# Mutating a minibinder against the FAD-binding domain of dihydroorotate dehydrogenase B

An arginine stands out on the target surface, a lone charged side chain among hydrophobic patches and glycine-rich loops. It belongs to the FAD-binding FR-type domain of the electron transfer subunit of dihydroorotate dehydrogenase B (NAD(+)) from Clostridium perfringens. All structures and binding effects described here are computed predictions, and none has been measured.

Target sequence: MEYFKGKVKENIELVEGIYSLVVEHEAKINAGQFYMIKTPNTFLGRPISVCEVNGNDVRFVYATVGAGTNEMKKMISGDEIEIIGPLGNGFDI

Starting minibinder, 63 residues: MSERIRRVLAELDEEYEDDVRGMELLARLAGISPENLRRALEEYRRLHEEEKREVARRLEAEE

A model of the two together, with the target as the first chain:
Amino acid sequence: MEYFKGKVKENIELVEGIYSLVVEHEAKINAGQFYMIKTPNTFLGRPISVCEVNGNDVRFVYATVGAGTNEMKKMISGDEIEIIGPLGNGFDI
Amino acid sequence: MSERIRRVLAELDEEYEDDVRGMELLARLAGISPENLRRALEEYRRLHEEEKREVARRLEAEE
């Protein structure tokens, strides 16, 4: 599992309860996997999925299912976040 | 362990359960394979249990 920093470019509601979060980053991120998104005010990040990768920009999609993901709605352009993952790659056989 | 600590840990469990439901929904919406979802859920469960132990340790030190 790897740790990256990213900067929020947009955080918009696509439909009720489903958000698109676009983040500029310096690392390789893979579509089709889950990553933890951590803001400075939280201990553990929230697991959300990568929908699209476009160069140094990545689009995550998340659902507002609880308190943590409802706090994610408050992110604005320019906010710095940590990206941790991908989830499930820590145990190769 | 104090009642306050038990309530904090219960709140973490509630948020974890919400996040698991969110991951299952997102796997369907984003087309994430069942295998990737299962691996992600397993690792998230482990991280959640570790978070609970760390939070409990910190709160006990404050008491």
């Amino acid at each position: 599992m790897e740790y990256f920093k990213g900067k929020v470019k947009e955080n918009i509601e696509l439909v009720e309860g489903i958000y698109s979060l676009v983040v500029e980053h310096e690392a390789k991120i893979n579509a089709g996997q889950f990553y933890m998104i951590k803001t400075p005010n939280t201990f553990l990040g929230r697991p959300i999925s990568v929908c699209e990768v476009n160069g140094n920009d990545v689009r995550f999609v998340y659902a507002t299912v609880g308190a943590g993901t409802n706090e994610m709605k408050k992110m604005i352009s320019g906010d710095e976040i940590e990206i941790i993952g991908p989830l499930g790659n820590g145990f190769d056989i | 362990m104090s009642e306050r600590i038990r309530r904090v840990l219960a709140e973490l469990d509630e948020e974890y359960e919400d996040d698991v439901r969110g991951m299952e929904l997102l796997a369907r919406l984003a087309g994430i394979s069942p295998e990737n979802l299962r691996r992600a859920l397993e690792e998230y469960r482990r991280l959640h249990e570790e978070e609970k132990r760390e939070v409990a340790r910190r709160l006990e030190a404050e008491e």

That arginine is target R46, and it forms salt bridges with E15 and D19 on the binder's first helix. The second helix runs across target F34, M36 and the loop around G88. Each candidate is made from the best design so far, called the reference, and compared with it.

## Candidate 1: A40E

A40E weakens predicted binding. The original alanine, on helix 2, rests against target F34 and L87. The mutant cannot be placed reliably on the target, so its contacts are unknown, but a longer, charged side chain probably fits this hydrophobic spot poorly.

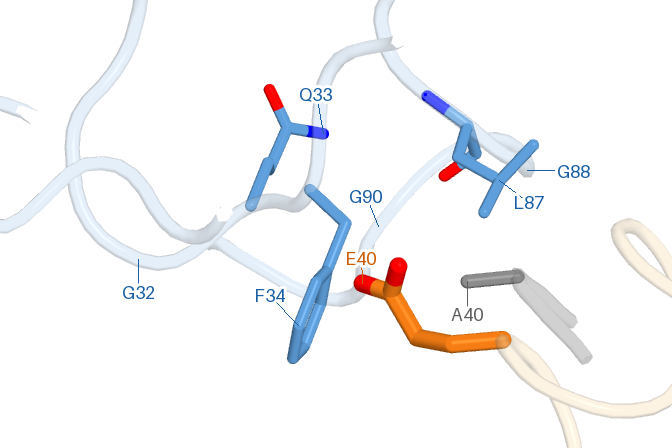
A40E near target F34, L87 and G88, with the old side chain in gray, the new one in orange and target residues in blue. Only one of the repeated predictions is pictured each time, with dashes for its possible hydrogen bonds; the description keeps to bonds found in a majority of the models.

## Candidate 2: E43D

Predicted affinity rises with E43D. Glutamate at this helix 2 position touches target M1, L87 and G88 and hydrogen bonds to the G88 backbone. Aspartate, one methylene shorter, trades M1 for F91 and bonds to the backbone of G88, N89 and G90. Glycine-rich loops often cradle a carboxylate with their NH groups, and the shorter reach appears to suit this one.

Nearby, the binder's own R46 gains a hydrogen bond to the target F91 backbone, and binder L47 reaches target M36 and F91, although binder N36 loses its bond to target G32. This candidate becomes the reference.

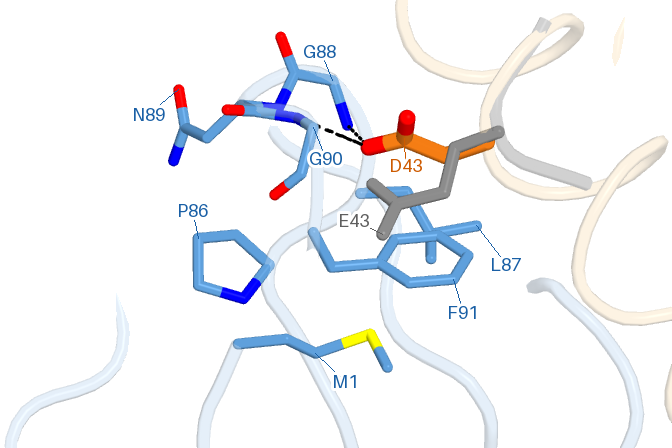
E43D beside target L87, G88, N89, G90 and F91.

## Candidate 3: D19L

D19L underperforms in silico. On helix 1, aspartate forms a salt bridge with target R46 and touches P47. Leucine lies against target R46, P47, V65 and T69 but has no charge to offer. Binder E51 picks up a salt bridge to the arginine, yet neither this nor the wider contact seems to replace the original pairing.

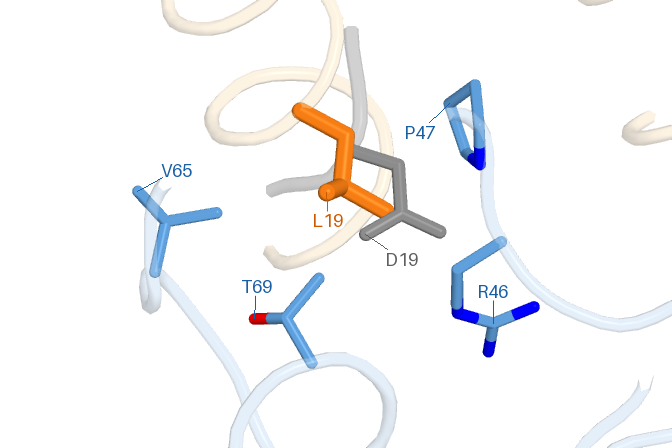
D19L with target R46, P47, V65 and T69.

## Candidate 4: L25F/D43P

Predicted binding is much weaker for L25F/D43P. In the reference, L25 on helix 1 only grazes target I18 and A63, while D43 holds the backbone of target G88 to G90. The mutant yields no trustworthy model of the complex. Proline removes the carboxylate and tends to distort helices, making it a likely cause, though its effect cannot be separated from that of the bulky phenylalanine.

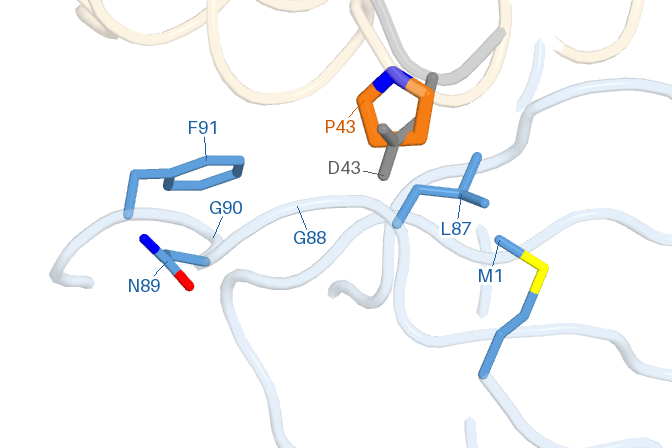
D43P with target M1 and the loop from L87 to F91.

## Candidate 5: D19E

D19E is expected to reduce affinity. Glutamate keeps both the salt bridge to target R46 and the contact with P47. Along the same helix, however, E15 loses its hydrogen bond to target G68, and D18 parts from target G66. The extra length may unsettle these neighbors, which suggests that charge alone is insufficient at position 19.

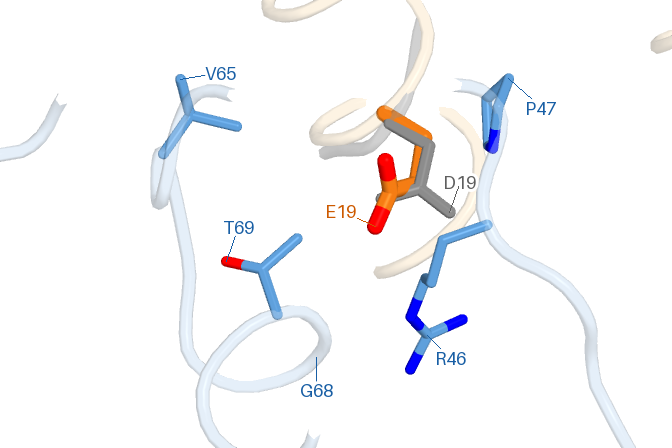
D19E among target R46, P47, V65 and G68.

## Candidate 6: L29Q

L29Q leaves predicted affinity about the same. This helix 1 leucine only brushes target I18, and glutamine finds no lasting partner. Binder E50 also loses touch with target I93. Position 29 apparently contributes little in this reference, which stays as it is.

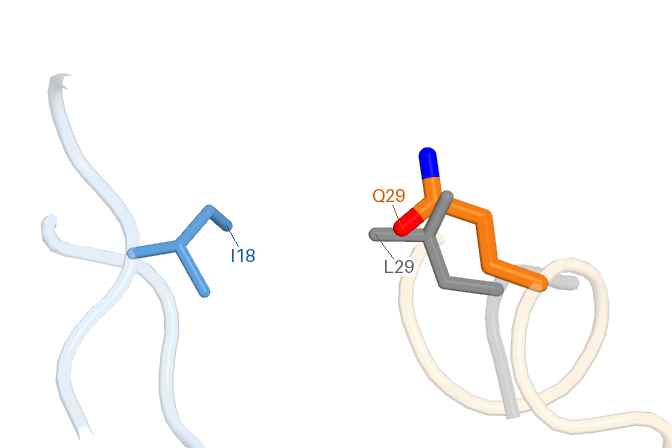
L29Q next to target I18.

## Candidate 7: E51D

E51D performs on a par with the reference in silico. Glutamate, late in helix 2, touches target F43 and L44, whereas aspartate reaches only L44. Binder L12 gains contact with target L44, and binder E15 loses its bond to target G68. These shifts may be minor or may cancel, and the mutation is not kept.

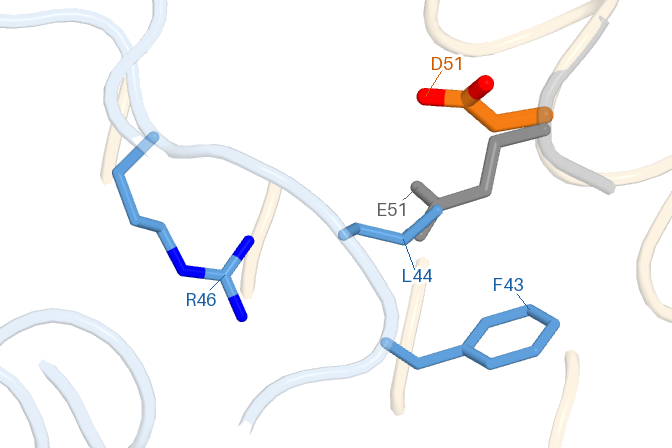
E51D with target F43, L44 and R46.

## Candidate 8: Y44F/E50L

Predicted binding is stronger with Y44F/E50L, both on helix 2. Phenylalanine keeps tyrosine's contacts with target M36 and P47 while shedding the hydroxyl. Leucine at position 50 retains glutamate's contact with target I93 and adds F91. Elsewhere, binder R39 gains a hydrogen bond to target N89.

Both mutations set a less polar side chain against hydrophobic surface, so either or both could account for the gain. The pair joins D43 in the new reference.

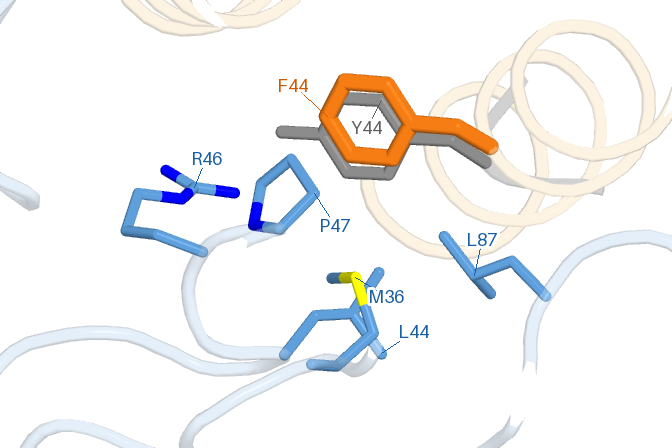
Y44F with target M36, L44, P47 and L87.

## Candidate 9: N36R/D43V

With N36R/D43V, predicted affinity falls sharply. Arginine, early in helix 2, bonds to the backbone of target G32, which asparagine only skims in the reference. Valine's side chain cannot hydrogen bond, so the links from position 43 to target G88, N89 and G90 give way to glancing contact. Binder R39 and E15 also lose their bonds to target N89 and G68, respectively. The missing aspartate is the likeliest explanation, although neither mutation is tested alone.

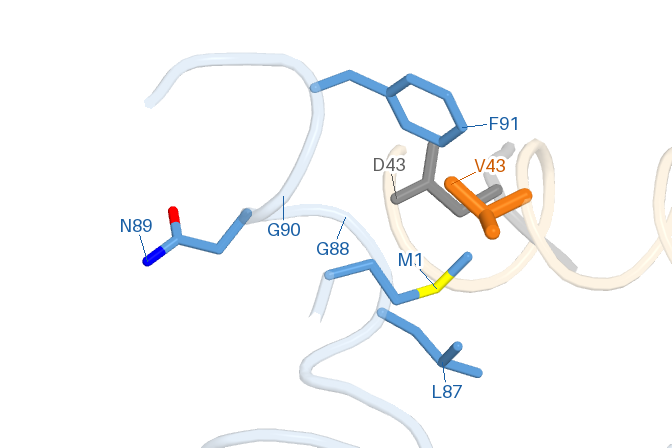
D43V beside target M1, L87, G88 and F91.

## Candidate 10: E51H

E51H lowers predicted affinity. In the current reference, E51 touches target F43 and L44 and also forms a salt bridge with target R46. Histidine preserves the nonpolar contacts but loses the bridge, while binder E15 and L26 lose contacts of their own. Since aspartate is tolerated in candidate 7, a negative charge near the target arginine may be what matters here.

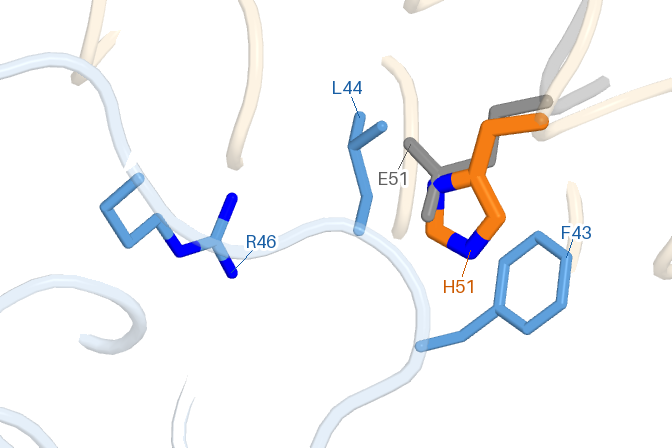
E51H near target F43, L44 and R46.

## Candidate 11: L26G

L26G outperforms the reference in silico. The helix 1 leucine sits against target F34, S49, V61 and Y62, while glycine makes only faint contact with S49 and V61. In exchange, binder L29 settles onto target I18 and V61, and binder D18 regains target G66.

Glycine usually costs both packing and helix stability. Here, removing the side chain may let the helix lie closer to the target's strands, to the benefit of its neighbors. L26G is carried forward into the reference.

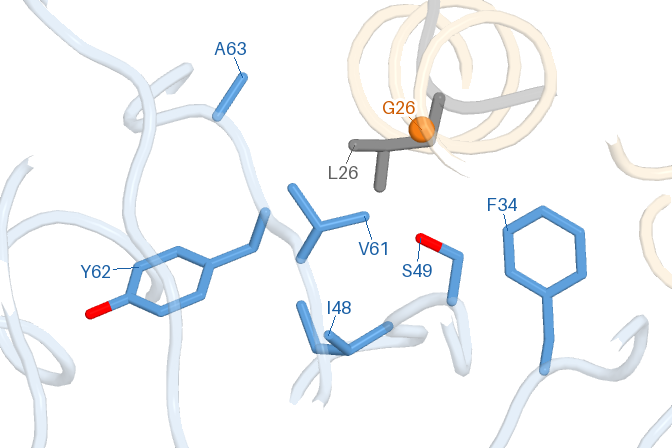
L26G facing target F34, S49, V61 and Y62.

## Candidate 12: D19L

On the updated reference, D19L makes predicted binding far weaker. Leucine touches target R46 and V65 but gives up aspartate's salt bridge and its P47 contact, and binder D18 loses target G66. As in candidate 3, binder E51 pairs with the arginine without rescuing the design. The larger penalty suggests that a mutation's cost depends on the surrounding sequence.

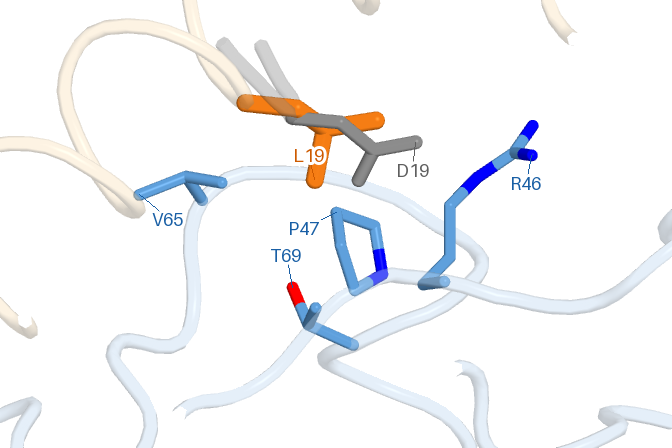
D19L alongside target R46, P47, V65 and T69.

## Candidate 13: L25V

Predicted binding is essentially unchanged by L25V. Valine rests more fully on target A63 than leucine does, and the backbone of binder G26 bonds to target S49. Binder R39, however, loses its bond to target N89. The changes may offset each other, and the reference keeps L25.

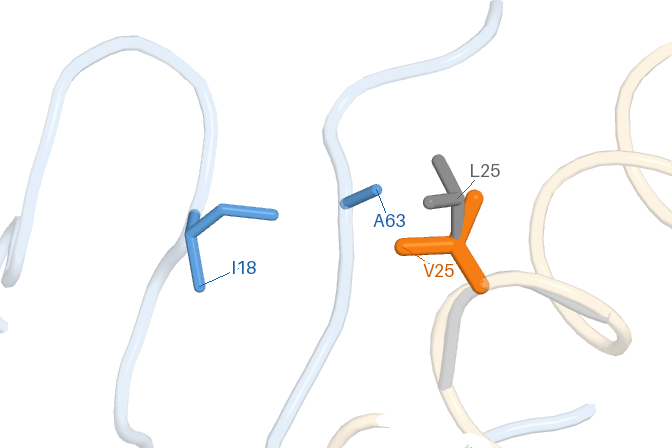
L25V with target I18 and A63.

## Candidate 14: A40S/D43E

A40S/D43E is expected to reduce affinity. Serine preserves alanine's contacts with target F34 and L87. Glutamate bonds to the target G88 backbone but misses N89 and G90, and target F91 loses both its hydrogen bond from binder R46 and its contact with binder L47. This pattern points toward position 43, though the pair alone cannot establish that.

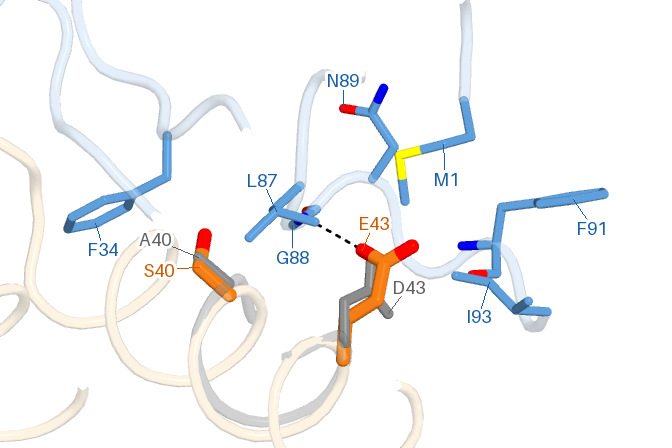
A40S and D43E with target F34, L87, G88, N89 and F91.

## Candidate 15: R46L/L50K

Predicted affinity falls with R46L/L50K, on the binder's second helix. Leucine at position 46 still touches target F91 but cannot make arginine's hydrogen bond to its backbone. Lysine at position 50 loses the contacts with target F91 and I93 and forms no stable replacement. Either loss could loosen this end of the interface, despite some new contacts elsewhere.

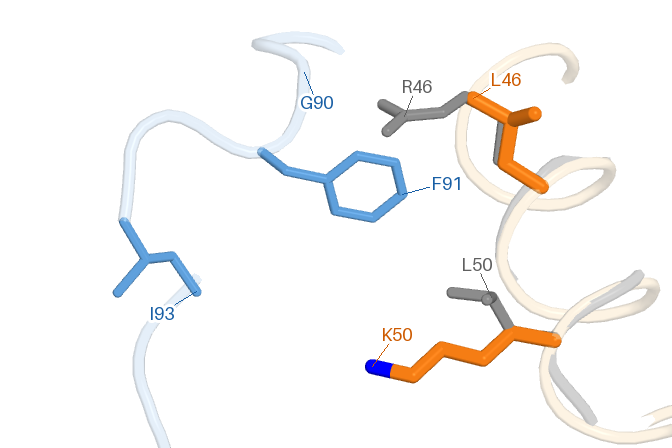
Binder mutations R46L and L50K near target G90, F91 and I93.

## Candidate 16: E15Y

E15Y underperforms the reference in silico. The helix 1 glutamate forms a salt bridge with target R46 and a hydrogen bond to the G68 backbone. Tyrosine makes neither and leans on target A67 instead. An aromatic contact seems a poor trade for a well-placed carboxylate.

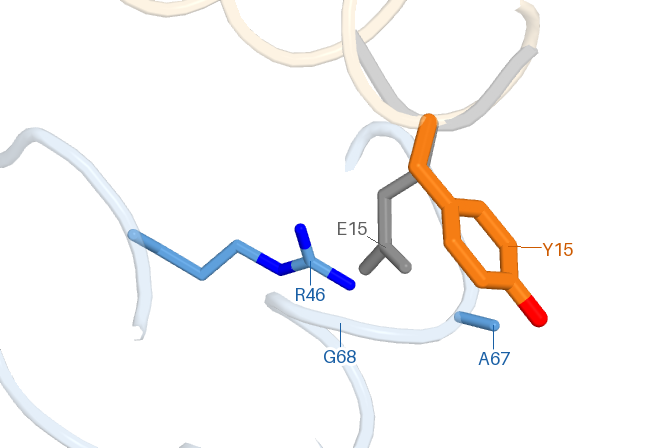
E15Y with target R46, A67 and G68.

## Candidate 17: D43E

D43E alone greatly weakens predicted binding. Glutamate again keeps the bond to target G88 and loses those to N89 and G90. Binder R46 loses its bond to target F91, and binder L47 leaves target M36 and F91. This reverses the gains of candidate 2 without altering charge, so side-chain length is the likely cause.

The milder drop in candidate 14 hints that A40S softens the penalty, but the contacts do not show how.

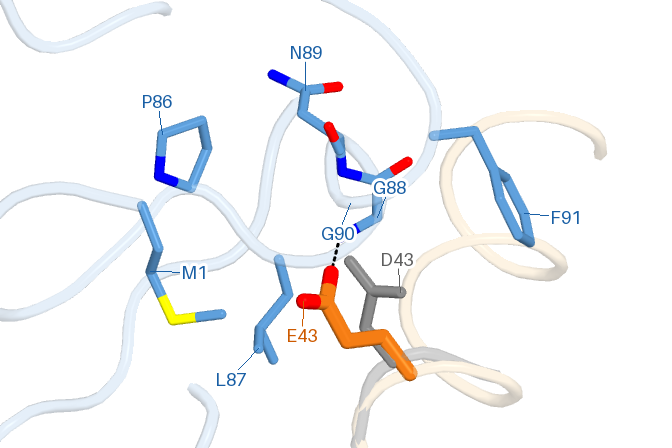
D43E beside target M1 and residues P86 to F91.

## The final design

The best design is candidate 11, which carries L26G/E43D/Y44F/E50L. Its predicted binding is far stronger than that of the starting design, and its interface is modelled with confidence.

Final sequence: MSERIRRVLAELDEEYEDDVRGMELGARLAGISPENLRRALEDFRRLHELEKREVARRLEAEE

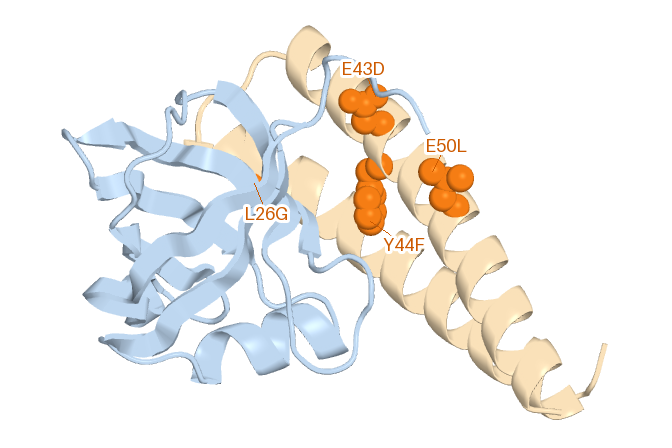
The whole final complex, with the target in pale blue, the binder in pale orange and side chains that differ from the start as orange spheres.

## What this target wants from a binder

The predictions most clearly favor aspartate at binder position 43, where it bonds to the backbone of target G88 to G90. Glutamate appears too long, and candidates containing valine or proline fare far worse, though each also carries another mutation.

Around target R46, they favor acids: glutamate at binder position 15, aspartate at 19 and probably either at 51. Tyrosine at 15, leucine or even glutamate at 19, and histidine at 51 all lower predicted affinity.

Along helix 2, the favored combination places binder F44 against target M36 and P47, and binder L50 against target F91 and I93, with binder R46 bonding to the F91 backbone. Position 40 seems to need a small side chain against target F34 and L87. Glutamate there is best avoided, as is the R46L/L50K pair.

On helix 1, the predictions prefer glycine to leucine at position 26, apparently because it lets binder L29 lie against target I18 and V61.